Shaping a nanobody against FixJ

Our target is FixJ, a transcriptional regulatory protein from Rhodospirillales. The sequence, which may cover just one domain, is: MPAALVVDDDPDIRRLLRRLLHQRGWSVREAASGGEGVAAVRDSRPDLLFTDIFMSGGTGIDLLHALAPHRAGLTVVVMSGDSHHDGIDQFQLALSLGASATLPKPFDAAMIDAILQAHLPR

We start from this nanobody: QVQLVESGGGLVQPGGRLRLSCAASGFIFNIRSMQWYRQSPGTERELVAAIYIVWDEIDYGDSVKGRFTISRDNAKTTVYLEMNSLKPEDTATYYCSAWKDGRTYWGRGTQVTVSS

Here is the predicted structure of the unmutated complex.
């Protein structure tokens, strides 16, 4: 069973992603912060990770940096409702730091399907 | 913008101990994490230990877990690596790094040699 980790401090986003991914045959773990996220990856590496960019106490950019030693076999998708912050394209920054894909919020099932098809084995 | 200077490397016998220091200077406010990496000739740089200041989390490479301890002096913006039970396999150049403003800054490294 393929394994996913969803990192977002918004429980509604975590619930939505858990539902969509579970319906598509993924086991899903959740983390509410980047710190919980790095600990979860250290405990058991997932095949797929979703992280929000802007979270309290740290960012998805910080998490992406922390995950660099653990990137082999890991697909990382970065989410945001506002990809431009302080004059910086946060999606471009995430991609330059090794993110596999980006996911603007709000998103729907079709956008999740597109990511799974493009970046993961069938 | 951030400068990192490692010290404390040297030659030590197997089973020995060393303490590495990394002093950060320059624009050091809001450093979000600091790390120790190591590299032997002909290998890729590997994570030894990290302290994620932003989350109060610590991580270690599998080969050093239980033997090495990373710590930080909040008053001095200095990161330490206490290395115990050293093995010949620990021989490498050890690099300090810092994560700030979406960038990684690197020190020049300090040599650790474990040999009988």
């Amino acid at each position: 069973m393929p394994a996913a980790l969803v990192v977002d401090d918004d429980p509604d986003i975590r619930r939505l992603l858990r539902r969509l991914l579970h319906q598509r045959g993924w086991s899903v773990r959740e983390a509410a912060s980047g710190g919980e996220g790095v600990a979860a990856v250290r405990d058991s590496r997932p095949d797929l990770l979703f992280t929000d960019i802007f979270m309290s106490g740290g960012t998805g950019i910080d998490l992406l940096h922390a995950l660099a030693p653990h990137r082999a076999g890991l697909t990382v998708v970065v989410m945001s409702g506002d990809s431009h912050h302080d004059g910086i394209d946060q999606f471009q920054l995430a991609l330059s730091l090794g993110a596999s894909a980006t996911l603007p919020k709000p998103f729907d099932a079709a956008m999740i399907d597109a990511i799974l098809q493009a970046h993961l084995p069938r | 913008q951030v400068q990192l200077v490692e010290s404390g490397g040297g030659l030590v016998q197997p089973g020995g101990r060393l303490r590495l220091s990394c002093a950060a200077s320059g624009f050091i406010f809001n450093i979000r994490s600091m790390q120790w990496y190591r590299q032997s000739p002909g290998t890729e740089r590997e994570l030894v230990a990290a302290i994620y200041i932003v989350w109060d989390e610590i991580d270690y490479g599998d080969s050093v877990k239980g033997r090495f301890t990373i710590s930080r002096d909040n008053a001095k913006t200095t990161v330490y690596l206490e290395m115990n039970s050293l093995k010949p396999e620990d021989t490498a150049t050890y690099y300090c790094s810092a994560w700030k403003d979406g960038r990684t800054y690197w020190g020049r490294g300090t040599q650790v040699t474990v040999s009988s």

The site on the target takes in helical residues G34, G35, V38, R42, I61, D62, L63, H65, A66, L93 and L97, and loop residues G57, G58, T59, P69 and H70. Numbering is sequential along each chain, with no antibody scheme. Every structure and outcome here is computed, so the verdicts come from prediction rather than from an assay. Each candidate is built on the best design so far, the incumbent, and compared with it.

We begin in CDR2 with Y52R and V54A: a much worse predicted binder. The nanobody's Y52 rests on target A66 and hydrogen bonds to its backbone, while V54 only brushes target G57, G58 and D62. The candidate has no reliable pose. A charge may sit badly beside that alanine, but we cannot separate the swaps.

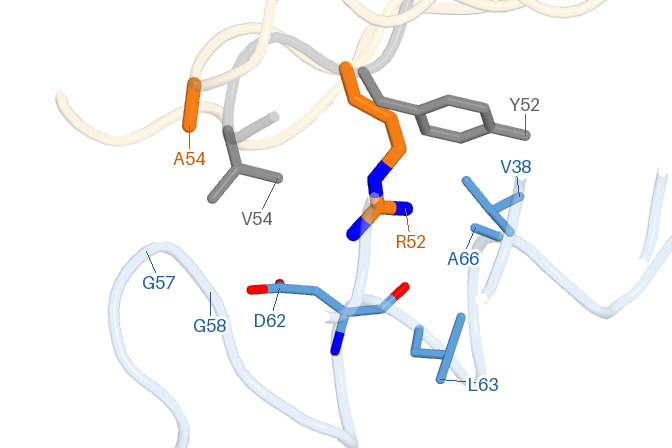
Y52R and V54A overlaid on the earlier pose near target G57, G58, D62 and A66, with old side chains gray, new ones orange and target residues blue. Throughout, dashed lines are the polar contacts of just the one model drawn; the text counts only contacts that most of the models share.

Checked in silico, R32I with V54N looks like a large downgrade. In CDR1, the binder's R32 lies against target D62 and forms a salt bridge with it. Isoleucine cannot pair with that charge, a plausible cause, though position 54 changes too and no trustworthy pose emerges.

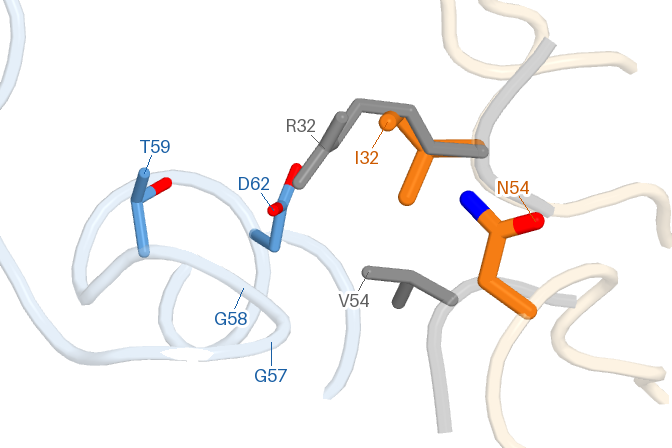
R32I and V54N overlaid on the earlier pose near target G57, G58 and D62.

The W55V variant shows far poorer predicted binding. This CDR2 tryptophan spreads over target G34, G35, V38, D62, L63 and A66, and hydrogen bonds to the target's G57 backbone. Glycines leave room for a broad ring to lie close against the chain. Valine is probably too small to cover that patch, and the candidate finds no convincing pose.

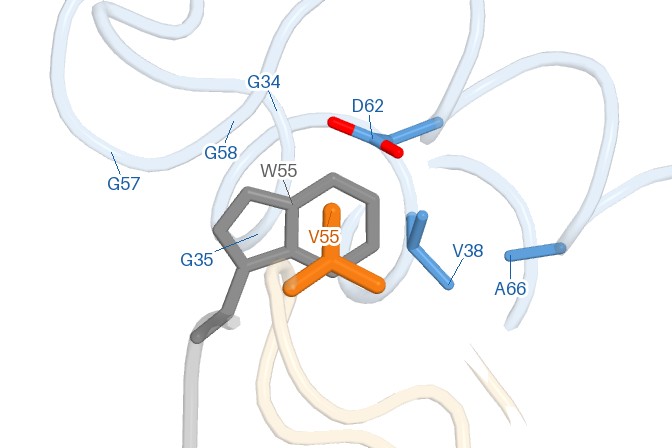
W55V with target G34, G35, V38, D62 and A66.

T104D, placed in the incumbent, shifts predicted binding favorably. The CDR3 threonine hardly reaches target H65, whereas aspartate hydrogen bonds to it. A carboxylate is a good partner for histidine, and this seems to outweigh the loss of the bond from binder Y52 to the target's A66 backbone. We carry T104D forward.

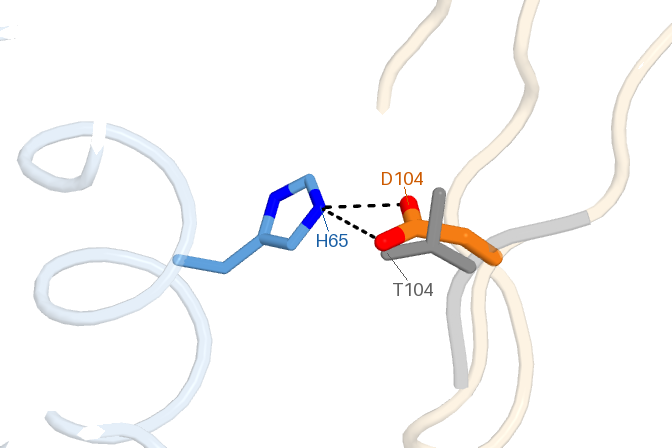
T104D beside target H65.

R32L is expected to weaken binding sharply. Leucine still lies against target D62, but the salt bridge is gone. Because this swap comes alone, it is good evidence that touching the aspartate is not enough, and that the positive charge probably matters.

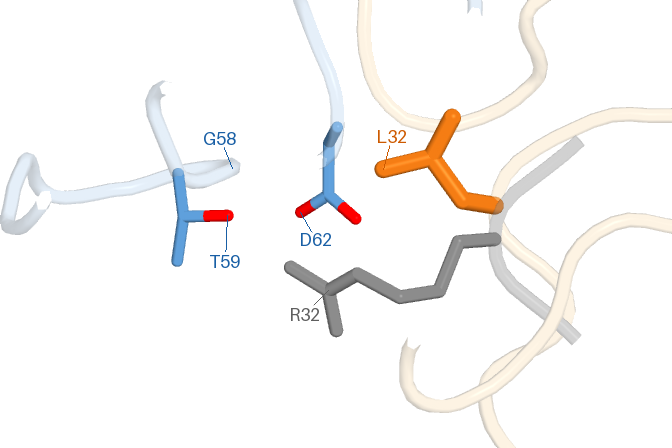
R32L with target G58, T59 and D62.

With E57V and I58L in CDR2, predicted binding outperforms the incumbent's. The binder's E57 had touched target V38 and formed a salt bridge with target R42, which also bonded to the backbone of binder I58. Now V57 just grazes target G35, and L58 holds no lasting contact.

But target R42 finds new partners in the framework: the backbone of Y60 and the side chain of the nanobody's own D62. Binder Y52 also trades its contact with target V38 for the old bond to the A66 backbone. The gain may come from this rearrangement, and both swaps stay.

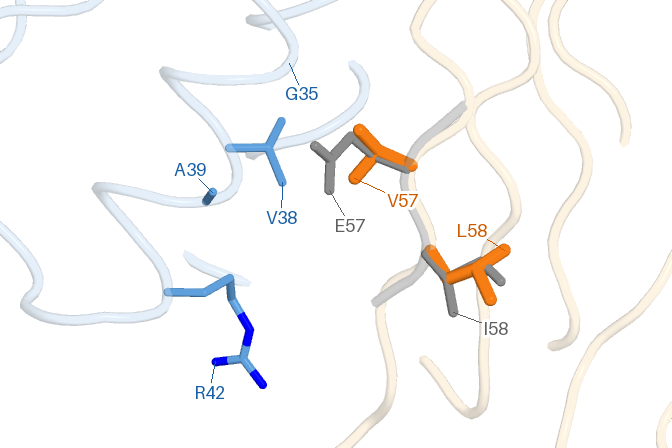
E57V and I58L near target G35, V38 and R42.

Y52I with V57T: essentially no change in predicted binding. Isoleucine gives up the tyrosine's hydrogen bond but touches both V38 and A66 on the target, while threonine, like valine, only skims target G35. Binder V54 settles against target G58 and D62, and binder W55 shifts from target A66 toward G58. Nonpolar contact may be making up for the lost bond. We keep the incumbent.

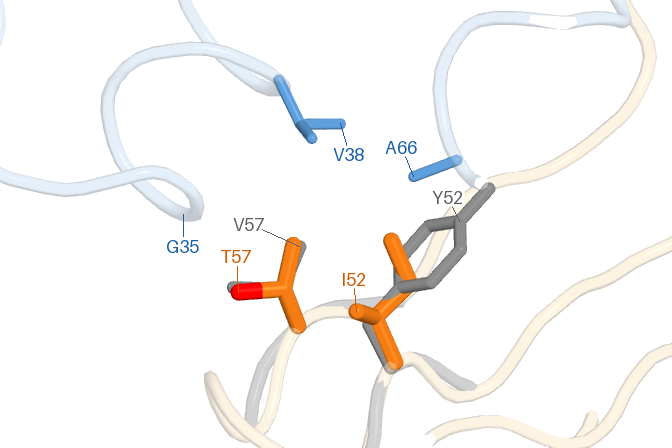
Y52I and V57T with target G35, V38 and A66.

Run through the prediction, Q35A with D59S looks like a major step down. The binder's Q35, in CDR1, goes from slight contact with target H65 to nothing steady. Its D59, in CDR2, had lain against target R42, forming a salt bridge there and a hydrogen bond to target H70. Serine keeps only a hydrogen bond to R42, and binder K65 now sits near that arginine. Swapping attraction for repulsion could explain the drop, though Q35A may contribute.

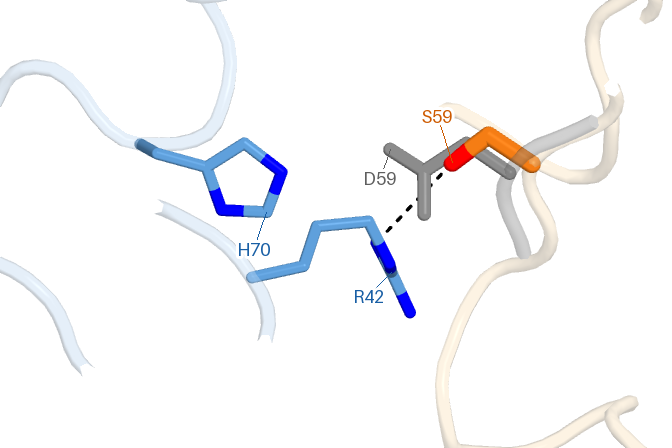
D59S with target R42 and H70.

The Y52F and V54Y variant shows much poorer computed binding. Phenylalanine stays on target A66 but lacks the hydroxyl to bond with its backbone. The new tyrosine presses on target G57 and G58, binder R32 stops nestling against target D62, and binder K65 again approaches target R42. Perhaps the bulky ring at 54 disturbs its neighbors, but neither swap is tested alone.

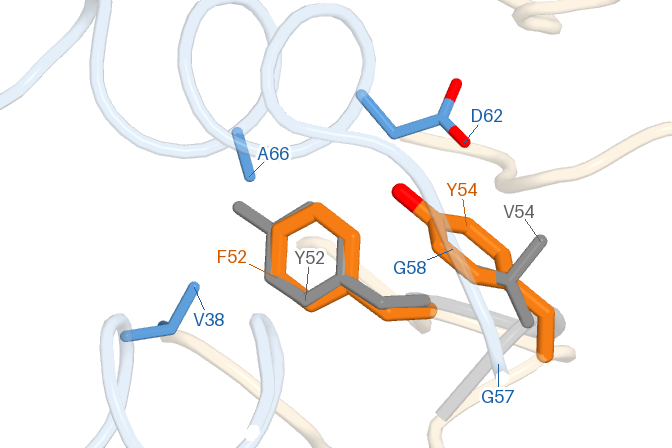
V54Y and Y52F near target G57, G58, D62 and A66.

Putting Y52Q and W55N into the incumbent shifts predicted binding very unfavorably. Smaller polar amides replace the rings that covered target A66 and the patch around G34, G35 and V38, and no dependable pose remains. That fits the earlier result at 55, where we also took away the broad ring.

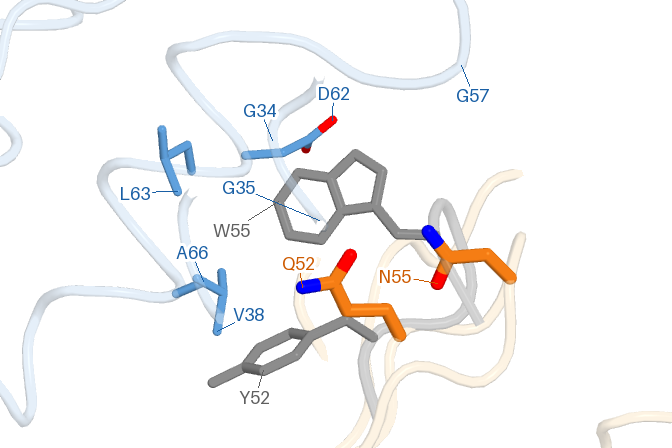
W55N and Y52Q overlaid on the earlier pose near target G34, G35, V38 and A66.

Y52L with G102A is expected to improve binding. Leucine exchanges the backbone hydrogen bond for nonpolar contact with target V38 and A66. In CDR3, alanine reaches target L93, where glycine had no stable contact. Binder V54 and W55 close onto target G58, while W55 leaves target A66 and binder D59 lies less closely against target R42, keeping its salt bridge.

Isoleucine at 52 made similar contacts without a net gain, so the new methyl group at 102 is a tempting explanation, but nothing isolates it. This candidate becomes the incumbent.

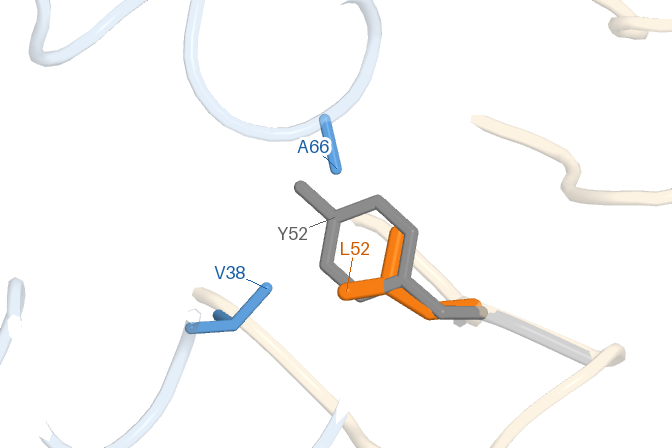
Y52L with target V38 and A66.

With S33V and L52N, predicted binding falls far short of the incumbent's. The binder's S33, in CDR1, had only glanced off target H65, while L52 covered target V38 and A66. Asparagine probably suits those nonpolar side chains poorly, but without a credible pose we cannot apportion the loss.

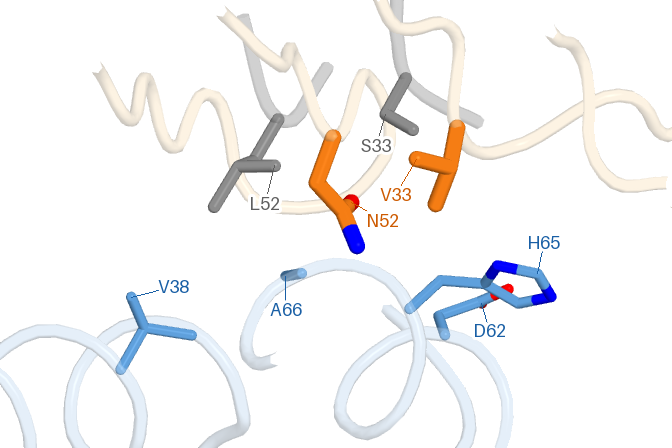
L52N and S33V near target V38, H65 and A66.

R32L with L52K: a far worse binder, as modelled, with no settled pose. The first swap removes the salt bridge to target D62, and the second brings a charge to the nonpolar spot at target V38 and A66. R32L was already costly alone, so we learn little about the lysine.

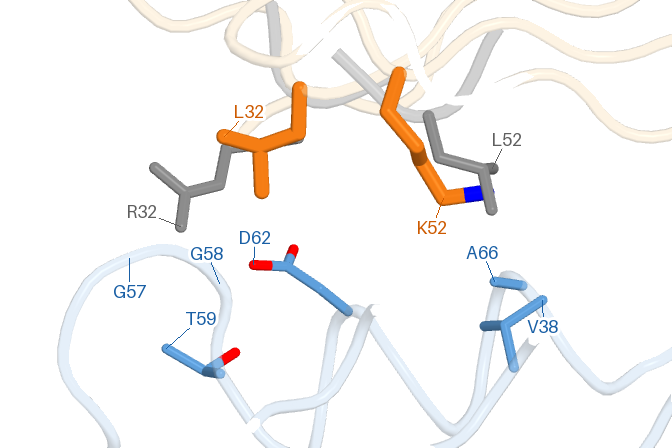
R32L and L52K overlaid on the earlier pose near target V38, D62 and A66.

Checked in silico, D104M looks like a downgrade. Methionine leans on target H65 but loses the aspartate's hydrogen bond. Binder S33 and Q35 now bond to that histidine, W55 regains target A66, and V54 leaves target G58. The new contacts evidently do not compensate. As with threonine, the comparison suggests that a carboxylate suits this position better.

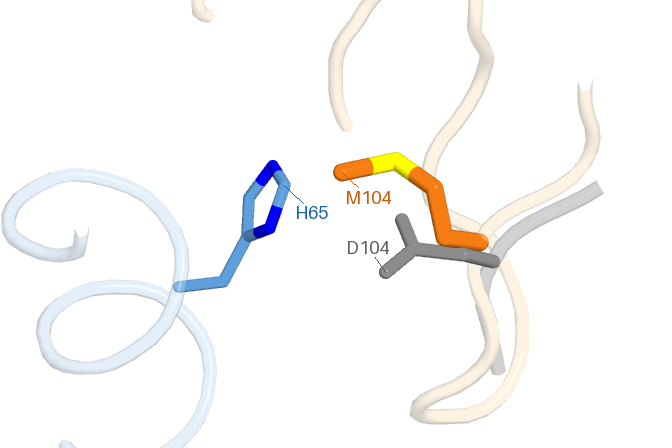
D104M beside target H65.

The D59W variant shows far poorer predicted binding. The salt bridge to target R42 and hydrogen bond to target H70 disappear, and the nanobody adopts a different pose, with the tryptophan on target A114, outside our site. A large neutral ring apparently cannot stand in for the small acid.

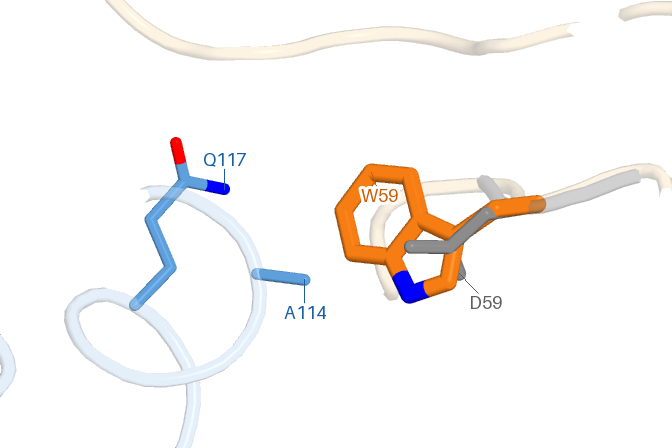
D59W near target A114 and Q117, with the old binder laid onto the new pose.

D59E and W99N, introduced together, move predicted binding steeply downward, leaving no reliable pose. Glutamate keeps the charge facing target R42 but lengthens the side chain. In CDR3, W99 had hydrogen bonded to target D62 while covering target H65 and L97. Asparagine can make hydrogen bonds but offers little of that surface, so it is a likely culprit, though the longer acid may also hurt.

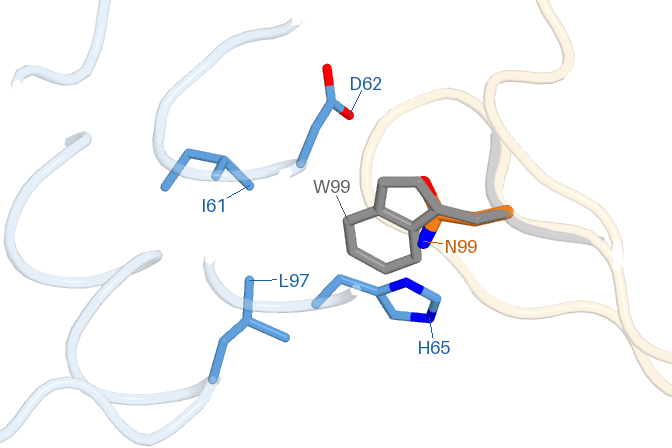
W99N overlaid on the earlier pose near target D62, H65 and L97.

R32Y with A102F is expected to weaken binding greatly, and its pose is uncertain. Tyrosine cannot make the arginine's salt bridge to target D62, and phenylalanine adds considerable bulk where alanine met target L93. Lost charge, crowding or both could be responsible.

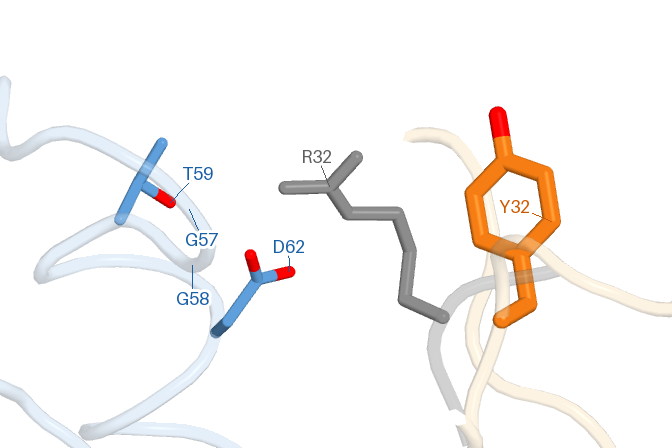
R32Y overlaid on the earlier pose near target G58, T59 and D62.

With R32T and L52V, computed binding underperforms the incumbent's by a wide margin. Threonine touches target D62 and even hydrogen bonds to it, but carries no charge. The shorter valine loses target V38 and scarcely reaches A66. Binder V54 leaves target G58, and target R42 exchanges the binder's Y60 and D62 for the L58 backbone. A neutral hydrogen bond seems no substitute for the salt bridge, although the shrinkage at 52 clouds that reading.

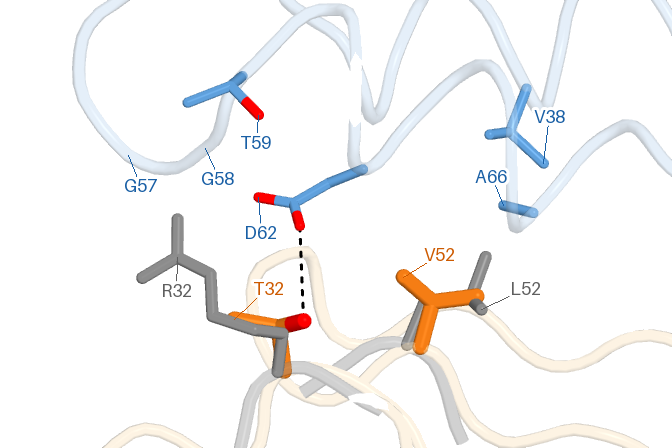
R32T and L52V with target V38, D62 and A66.

The best design overall therefore carries Y52L, E57V, I58L, G102A and T104D. It is predicted to bind far better than the starting nanobody, with a confidently modelled interface. Its sequence is: QVQLVESGGGLVQPGGRLRLSCAASGFIFNIRSMQWYRQSPGTERELVAAILIVWDVLDYGDSVKGRFTISRDNAKTTVYLEMNSLKPEDTATYYCSAWKDARDYWGRGTQVTVSS

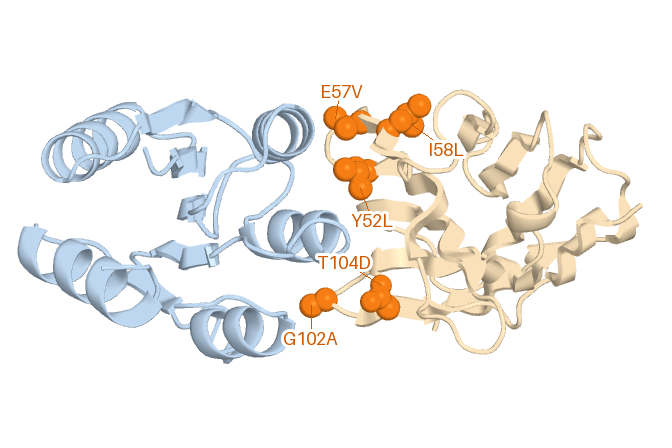
The final complex, with the target pale blue, the binder pale orange and side chains that differ from the start as orange spheres.

So what does this target want? The predictions favor nonpolar coverage flanked by matched charges. On the binder, that means tryptophan at 55 over the target's G34, G35 and V38 patch, and probably another at 99 against target H65 and L97. They favor arginine at 32 for target D62, aspartate at 59 for target R42 and H70, and aspartate at 104 for target H65. The nanobody's framework adds L47 against target P69, and D62 and the Y60 backbone against target R42.

With less certainty, since these swaps came in pairs, they favor leucine at binder position 52, valine at 54 and alanine at 102, modest nonpolar groups for target V38 and A66, G58, and L93 respectively. They argue against neutralizing binder positions 32, 59 or 104, against shrinking the tryptophans, and, more tentatively, against charged or amide side chains at 52 and large rings at 54 or 102.